# Side-chain replacements in a helical minibinder against a BlaI/MecI/CopY family transcriptional regulator from Streptomyces

## The covered surface

The binder covers a patch of the target where a helix lined with tyrosine, threonine and leucine lies beside strands and a loop rich in arginine. The patch is therefore part greasy, part polar and strongly positive. The target belongs to a family of DNA-binding repressors. Every structure and ranking described here was computed from predicted complexes, and none was measured.

Target sequence: MGTSLQIRVLNLLSAAGRPLHGREVQEQLNTEREDRLAYTTVLTVLTRLVNNGAAARQRNGRQYVYRATCRDEVGLAVRKVFTSFGPDAVAHFVDQAYADPALRAQLRLAVDGSALLRESS

Starting binder sequence: SPVLDYVRSLLEYLYDFLANDDNAPLFTDDRLDDIEDILHGAFDRMMSHLNGLRADPDSGKTQEQIDEIEAEFLRRLQAVFDQVDRRRAALQ

In silico complex, binder last:
Amino acid sequence: MGTSLQIRVLNLLSAAGRPLHGREVQEQLNTEREDRLAYTTVLTVLTRLVNNGAAARQRNGRQYVYRATCRDEVGLAVRKVFTSFGPDAVAHFVDQAYADPALRAQLRLAVDGSALLRESS
Amino acid sequence: SPVLDYVRSLLEYLYDFLANDDNAPLFTDDRLDDIEDILHGAFDRMMSHLNGLRADPDSGKTQEQIDEIEAEFLRRLQAVFDQVDRRRAALQ
Repeated sequence: MGTSLQIRVLNLLSAAGRPLHGREVQEQLNTEREDRLAYTTVLTVLTRLVNNGAAARQRNGRQYVYRATCRDEVGLAVRKVFTSFGPDAVAHFVDQAYADPALRAQLRLAVDGSALLRESS
Repeated sequence: SPVLDYVRSLLEYLYDFLANDDNAPLFTDDRLDDIEDILHGAFDRMMSHLNGLRADPDSGKTQEQIDEIEAEFLRRLQAVFDQVDRRRAALQ
């Protein structure tokens, strides 16, 4: 239940195109819900995402704004691995990817795509 | 716990202040924003404190006990946010 809401909030932040206030996150979530979420529930989920490294927050005036640092559920799972095990996880990730030609090809495409996105910033 | 007592006292004070209709002329958007800033600070301080307790093997509290403290705090905090929302809606 909490994991499902974390994923929904992460997807919302990823799709937003700009950082959002906690109230904006609450409003967007509640637009599609019959049972409205309390603001403190939304703040708690946002805090958990920040603590897990899947979101970042920045002070904007009196309140924080939030943005995703992961795109989706897969990104959250990967972030948790790196947060838990640090740089040691990188070597294992690379080993797993290089052991499978299909994963190696996918990794190469992802790295090339990421480099192009950084250059366009 | 001094942090728990402080936060509880602050939330009780703010709830009573917001709930008292005699104070209605004092509720401007700017003052309600000030109150919300205080509430966000209380949230951050309490969540940081509880996270410290969860990480401390010598705290003397189980995760279940900490969950209960967190739930009570969030209920109280939400009640104050509800009063802010009510007063802000009355300005519209």

In the starting model, two binder helices made the contacts. On helix 3, Asp33 packed on target Arg62, and Asp34, Glu36, Asp37 and Asp44 formed salt bridges with target Arg62, Arg23, Arg59 and Arg57, respectively. His40 hydrogen-bonded to target Tyr39, and Phe43 packed on target Leu43 and Thr47. On helix 4, Leu77, Gln78 and Phe81 covered target Ala38 to Leu43, while Asp85 paired with target Arg23.

## Candidate 1: glutamate 36 to arginine, phenylalanine 43 to leucine, phenylalanine 81 to lysine

This candidate ranked far lower than the starting design, which remained the running best. Glu36 had paired with target Arg23, and Phe81 had packed on target Tyr39, Thr40 and Leu43. No trustworthy placement was predicted for the variant. Arginine 36 probably repels Arg23, like charge against like, but the three replacements cannot be separated.

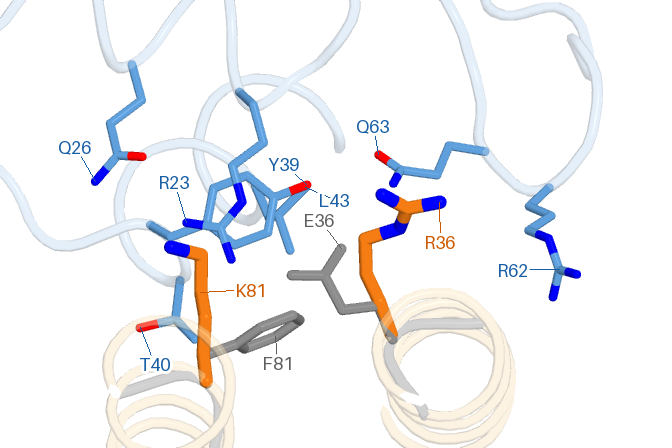
Phenylalanine 81 to lysine and glutamate 36 to arginine laid onto the earlier pose, near target Arg23, Tyr39 and Leu43, with the old side chains gray, the new ones orange and the target's residues blue. In every panel, a dashed line is a polar contact in that particular model; the description keeps to bonds found in a majority of the models.

## Candidate 2: aspartate 30 to asparagine, aspartate 44 to glutamine, glutamine 78 to aspartate, phenylalanine 81 to leucine

Far lower again, this candidate left the running best unchanged. Two of the replacements removed negative charge, at position 30, near target Arg62, and at position 44, which had paired with target Arg57. That loss may have weakened the predicted hold on the arginines. The model was too uncertain to show new contacts or to divide the blame.

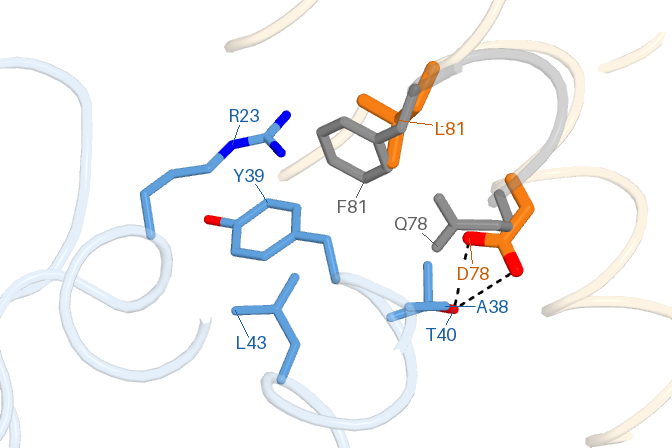
Glutamine 78 to aspartate and phenylalanine 81 to leucine, with target Ala38, Tyr39, Thr40 and Leu43.

## Candidate 3: aspartate 30 to tyrosine, aspartate 33 to tyrosine, aspartate 37 to serine, glutamine 78 to glutamate

Here the ranking was level with the running best, and none of the four replacements was carried forward. Tyr33 packed on target Arg62 and Gln63 and hydrogen-bonded to the backbone of Arg62. Ser37 kept its packing on Arg62 but lost the salt bridge with Arg59. Glu78 still packed on target Ala38 and Thr40, without the hydrogen bonds of Gln78. The gains at position 33 may have offset the losses.

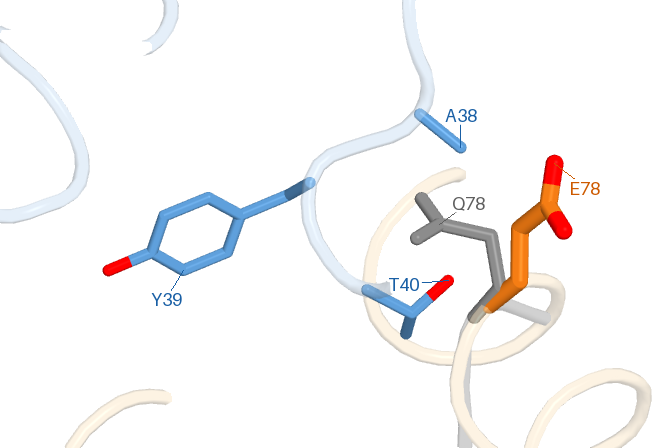
Glutamine 78 to glutamate, with target Ala38, Tyr39 and Thr40.

## Candidate 4: glutamate 36 to arginine, aspartate 44 to glutamate, leucine 74 to glutamine, phenylalanine 81 to tryptophan

The candidate ranked far lower, so the starting design stayed in place. Asp44 to glutamate conserved charge, and Phe81 to tryptophan conserved aromatic character, yet the predicted complex lost its definition. Arginine 36 again set positive charge against target Arg23, a likely contributor. Leu74 had touched target Thr40 and Thr44 only lightly.

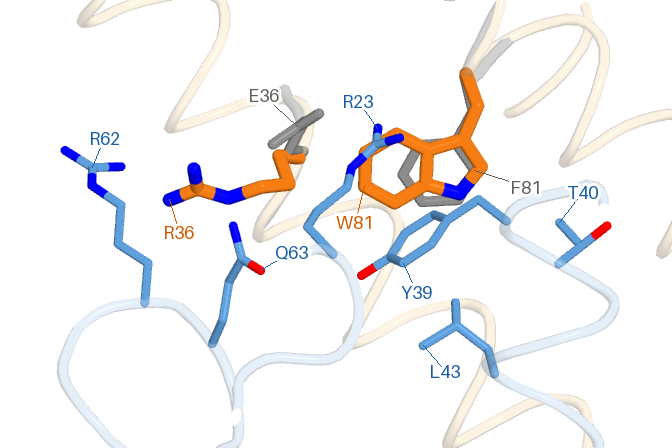
Phenylalanine 81 to tryptophan and glutamate 36 to arginine laid onto the earlier pose, near target Arg23, Tyr39, Thr40 and Leu43.

## Candidate 5: aspartate 30 to glutamine, aspartate 33 to phenylalanine, aspartate 34 to tyrosine

This one also ranked far lower, and the running best did not change. All three aspartates had stood near target Arg62, with Asp34 in a salt bridge. Their replacements are uncharged, so the arginine probably lost its electrostatic partners. No dependable pose emerged to test that reading.

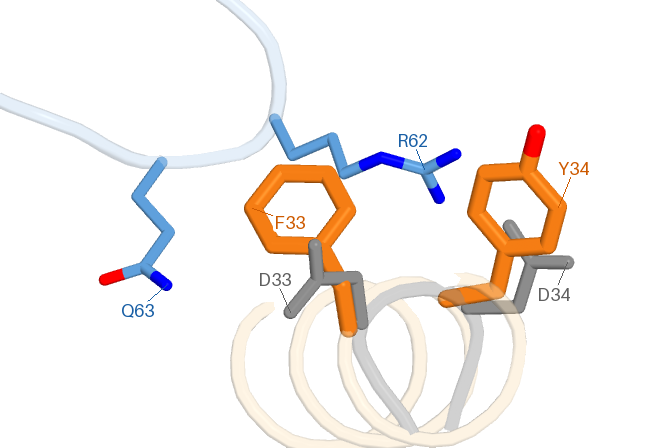
Aspartate 34 to tyrosine and aspartate 33 to phenylalanine laid onto the earlier pose, near target Arg62 and Gln63.

## Candidate 6: aspartate 33 to glutamate, histidine 40 to serine, glutamine 78 to tryptophan

Once more the ranking fell far below the running best, which was kept. His40 had packed on target Tyr39, Leu43 and Gln63, a role serine is likely too small to fill. Tryptophan 78 replaced a side chain that had hydrogen-bonded to target Thr40 and to the backbone of Tyr39 and Thr40. The prediction did not resolve which change mattered.

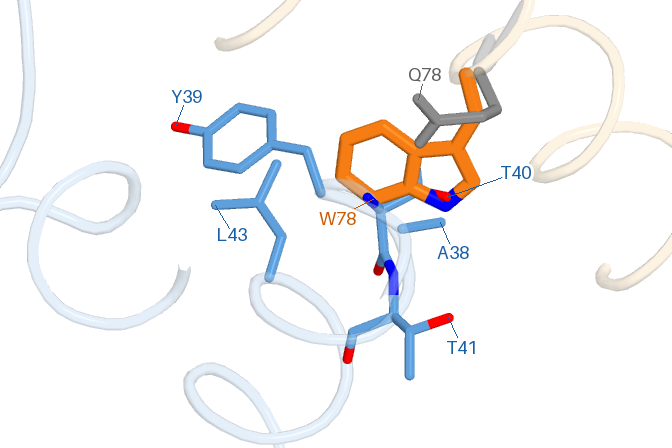
Glutamine 78 to tryptophan laid onto the earlier pose, near target Ala38, Tyr39, Thr40, Thr41 and Leu43.

## Candidate 7: leucine 74 to valine, phenylalanine 81 to methionine, aspartate 85 to glutamate

Ranked far lower, this candidate was not adopted. Methionine is greasy but not aromatic, which may suit target Tyr39 less well than Phe81 did. Asp85 to glutamate preserved the charge facing target Arg23, and valine 74 was a modest trim at the edge. The modelled interface was too unsettled to compare contact by contact.

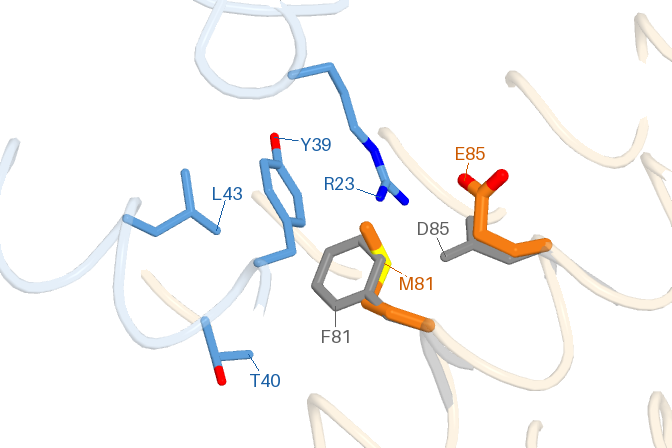
Phenylalanine 81 to methionine and aspartate 85 to glutamate laid onto the earlier pose, near target Arg23, Tyr39, Thr40 and Leu43.

## Candidate 8: aspartate 30 to glutamate, aspartate 37 to glutamine, phenylalanine 43 to leucine, leucine 74 to isoleucine

The result was a far lower rank, and the starting design still led. Glutamine 37 gave up the charge that had paired with target Arg59, a plausible cost. Leucine 43 was smaller than the phenylalanine that had packed on target Leu43 and Thr47. With no firm pose, neither effect could be confirmed.

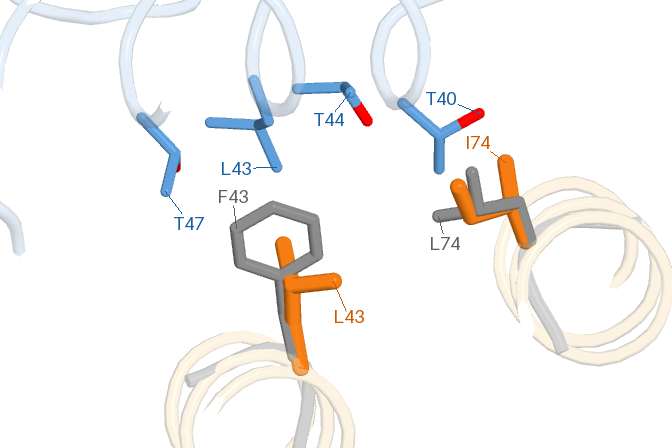
Phenylalanine 43 to leucine and leucine 74 to isoleucine laid onto the earlier pose, near target Thr40, Leu43, Thr44 and Thr47.

## Candidate 9: aspartate 33 to glutamate, aspartate 44 to isoleucine, arginine 87 to glutamine

This candidate ranked far higher and became the running best, carrying all three replacements forward. Glu33 kept its packing on target Arg62 and added a salt bridge. Ile44 gave up the salt bridge with target Arg57 but packed on both Arg57 and Tyr64, perhaps a better use of a greasy side chain beside an aromatic one. His40 shifted its packing from target Gln63 to Tyr64. Position 87 had no steady target contact before or after. The gain belongs to the set, not to any one member.

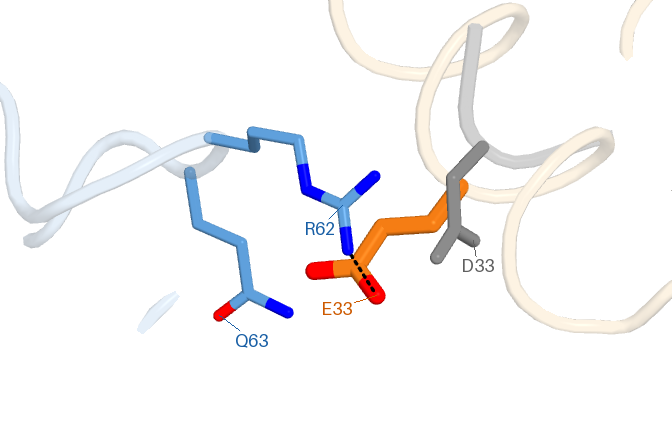
Aspartate 33 to glutamate, with target Arg62 and Gln63.

## Candidate 10: aspartate 37 to glutamine, leucine 74 to phenylalanine, glutamine 78 to aspartate, phenylalanine 81 to alanine

Against the new running best, this candidate ranked far lower and was set aside. The pose shifted. Ala81 packed only on target Tyr39, whereas Phe81 had also covered Thr40 and Leu43; the lost bulk probably hurt. Gln37 exchanged its Arg59 salt bridge for packing on Gln63 and a hydrogen bond to the backbone of Tyr64. Asp78 kept its hydrogen bonds, and Phe74 packed on Thr40, but Asp30 and Glu33 lost contacts with Arg62.

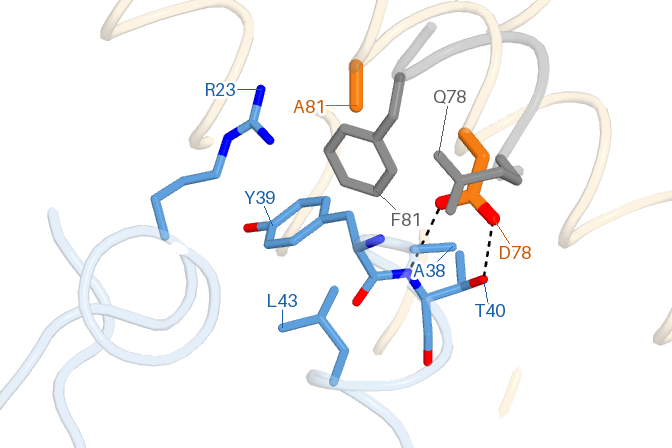
Glutamine 78 to aspartate and phenylalanine 81 to alanine, with target Arg23, Ala38, Tyr39, Thr40 and Leu43.

## Candidate 11: phenylalanine 17 to tyrosine, arginine 31 to isoleucine, isoleucine 38 to arginine, arginine 45 to methionine

The candidate ranked higher and became the running best, with all four replacements retained. None of these positions, one on helix 1 and three on helix 3, touched the target steadily before or after. The only recorded change at the interface was a loss: the backbone of Asp30 no longer hydrogen-bonded to target Arg62. The contacts therefore do not explain the improvement.

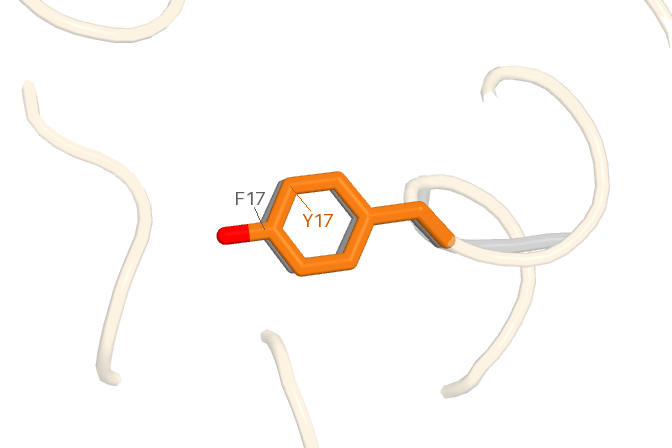
Phenylalanine 17 to tyrosine, with no target residue close enough to be drawn.

## Candidate 12: aspartate 30 to asparagine, glutamate 36 to glutamine, aspartate 37 to asparagine, methionine 47 to isoleucine

This candidate ranked far lower, leaving the running best as it was. Three acids became neutral amides of similar size. They had paired with target Arg62, Arg23 and Arg59, so the lost charge is the likeliest common cause. Met47 had made only slight contact with target Thr47, and no reliable complex was predicted.

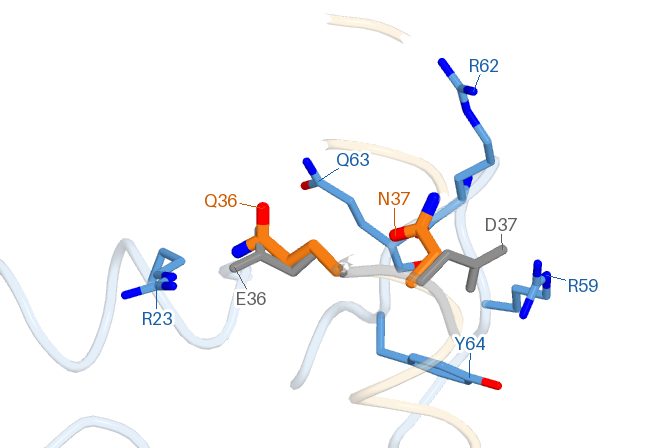
Aspartate 37 to asparagine and glutamate 36 to glutamine laid onto the earlier pose, near target Arg23, Arg59, Arg62, Gln63 and Tyr64.

## Candidate 13: aspartate 30 to phenylalanine, glutamate 33 to glutamine, histidine 40 to valine, leucine 77 to tyrosine

Far lower in rank, this candidate changed nothing in the running best. Positions 30 and 33 lost the charges that had paired with target Arg62. Valine 40 cannot form the side-chain hydrogen bond His40 had made to target Tyr39. Either loss might contribute, but the predicted placement was too poor to tell.

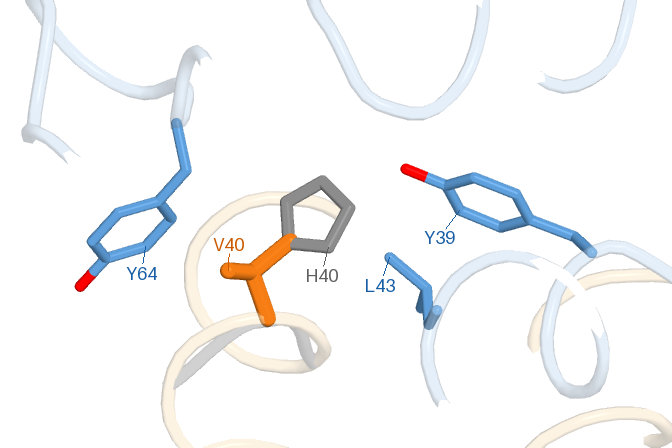
Histidine 40 to valine laid onto the earlier pose, near target Tyr39, Leu43 and Tyr64.

## Candidate 14: aspartate 16 to serine, glutamate 33 to aspartate, arginine 38 to threonine, isoleucine 44 to aspartate

This candidate ranked lower, though not drastically, and was not carried forward. Asp33 retained both the packing and the salt bridge with target Arg62. Asp44 recovered the salt bridge with Arg57 but gave up the packing on Arg57 and Tyr64, which may account for part of the drop. His40 also left Tyr64 for Leu43 and Gln63. Positions 16 and 38 made no steady target contact.

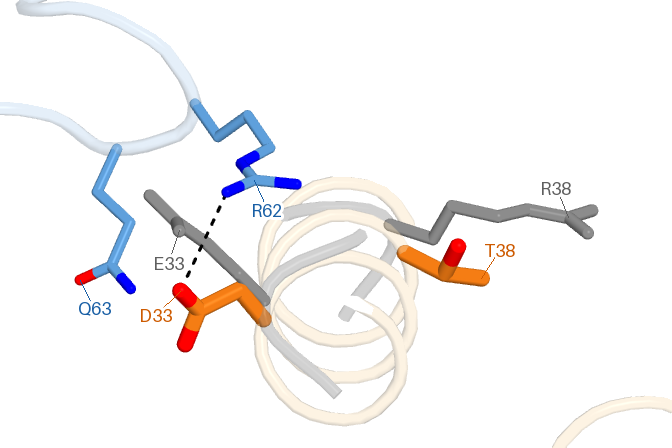
Glutamate 33 to aspartate and arginine 38 to threonine, with target Arg62 and Gln63.

## Candidate 15: aspartate 30 to tyrosine, isoleucine 44 to leucine, asparagine 51 to aspartate, leucine 77 to phenylalanine

The ranking was level with the running best, which was retained. Leu44 packed on target Arg57 and Tyr64 just as Ile44 had, as expected for a side chain of similar size and greasiness. Tyr30 exchanged a salt bridge with target Arg62 for a hydrogen bond and packing. Asp51 gained a hydrogen bond to target Asn51, while Phe77 only grazed Thr40. His40 lost its hydrogen bond to Tyr39.

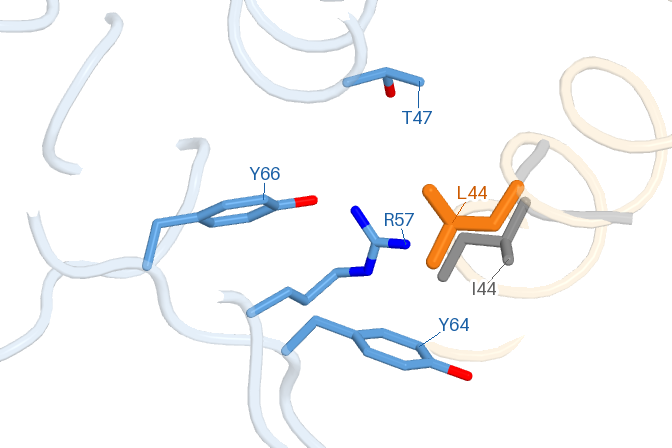
Isoleucine 44 to leucine, with target Thr47, Arg57, Tyr64 and Tyr66.

## Candidate 16: glutamate 36 to asparagine, leucine 77 to valine, phenylalanine 81 to leucine

This candidate ranked far lower and was not adopted. Asparagine 36 lacked the charge that had paired with target Arg23. Valine 77 and leucine 81 were both smaller than the side chains they replaced, probably thinning the cover over target Thr40. No convincing pose was predicted, so the contributions remain mixed.

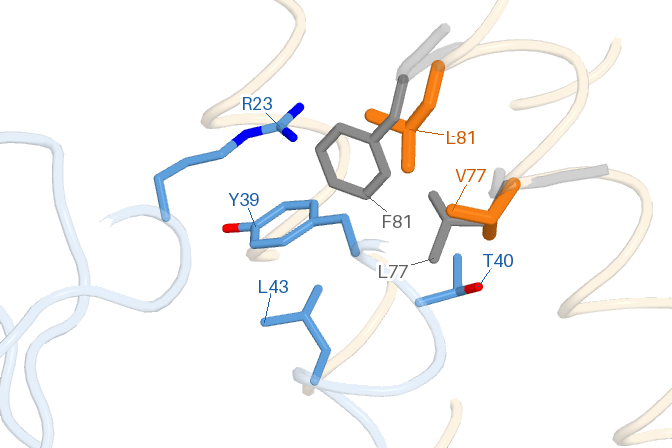
Phenylalanine 81 to leucine and leucine 77 to valine, with target Arg23, Tyr39, Thr40 and Leu43.

## The overall best design

Candidate 11 finished as the overall best, ranking far higher than the starting design. It carries seven replacements: Tyr17, Ile31, Glu33, Arg38, Ile44, Met45 and Gln87.

Final binder sequence: SPVLDYVRSLLEYLYDYLANDDNAPLFTDDILEDIEDRLHGAFIMMMSHLNGLRADPDSGKTQEQIDEIEAEFLRRLQAVFDQVDRQRAALQ

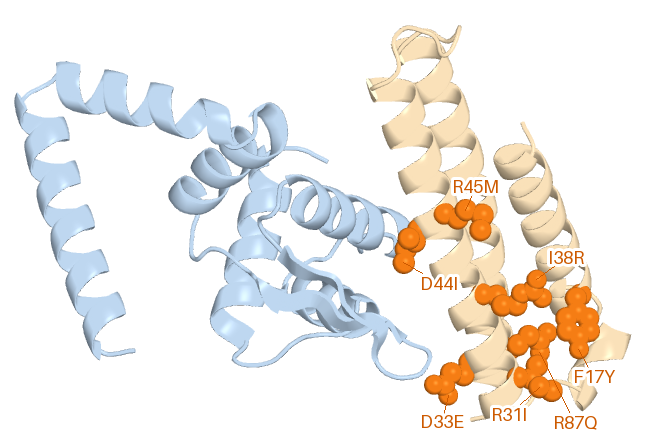
The whole final complex, with the target pale blue, the binder pale orange and the side chains that differ from the start shown as orange spheres.

## What this target wants from a binder

The predictions favor acids facing the target's arginines. Glu36 opposite Arg23 is the steadiest case: arginine, glutamine and asparagine there all accompanied far lower ranks, though never alone. Near Arg62, acids at 33 and 34 fit well. Tyrosine was tolerated at 30 and 33 in level-ranking sets, so charge is not the only workable chemistry. At 37, aspartate bridges Arg59; serine was tolerated once, while glutamine and asparagine appeared only in far lower sets.

Position 44 favors a branched greasy side chain, isoleucine or leucine, against Arg57 and Tyr64. Position 81 favors phenylalanine over Tyr39, Thr40 and Leu43: every replacement tried came in a far lower set, even tryptophan. Phenylalanine 43 and histidine 40 are also best kept, on thinner evidence. At 78, glutamine suits the polar edge around Thr40; glutamate was tolerated, whereas tryptophan and aspartate came only with far lower ranks. At 77, leucine is the safe choice, with phenylalanine tolerated.

What to avoid, on these predictions, is positive charge facing Arg23, wholesale neutralization of the acidic face, and trimming of the aromatic at 81. Replacements away from the interface can matter too, for reasons the contacts do not reveal.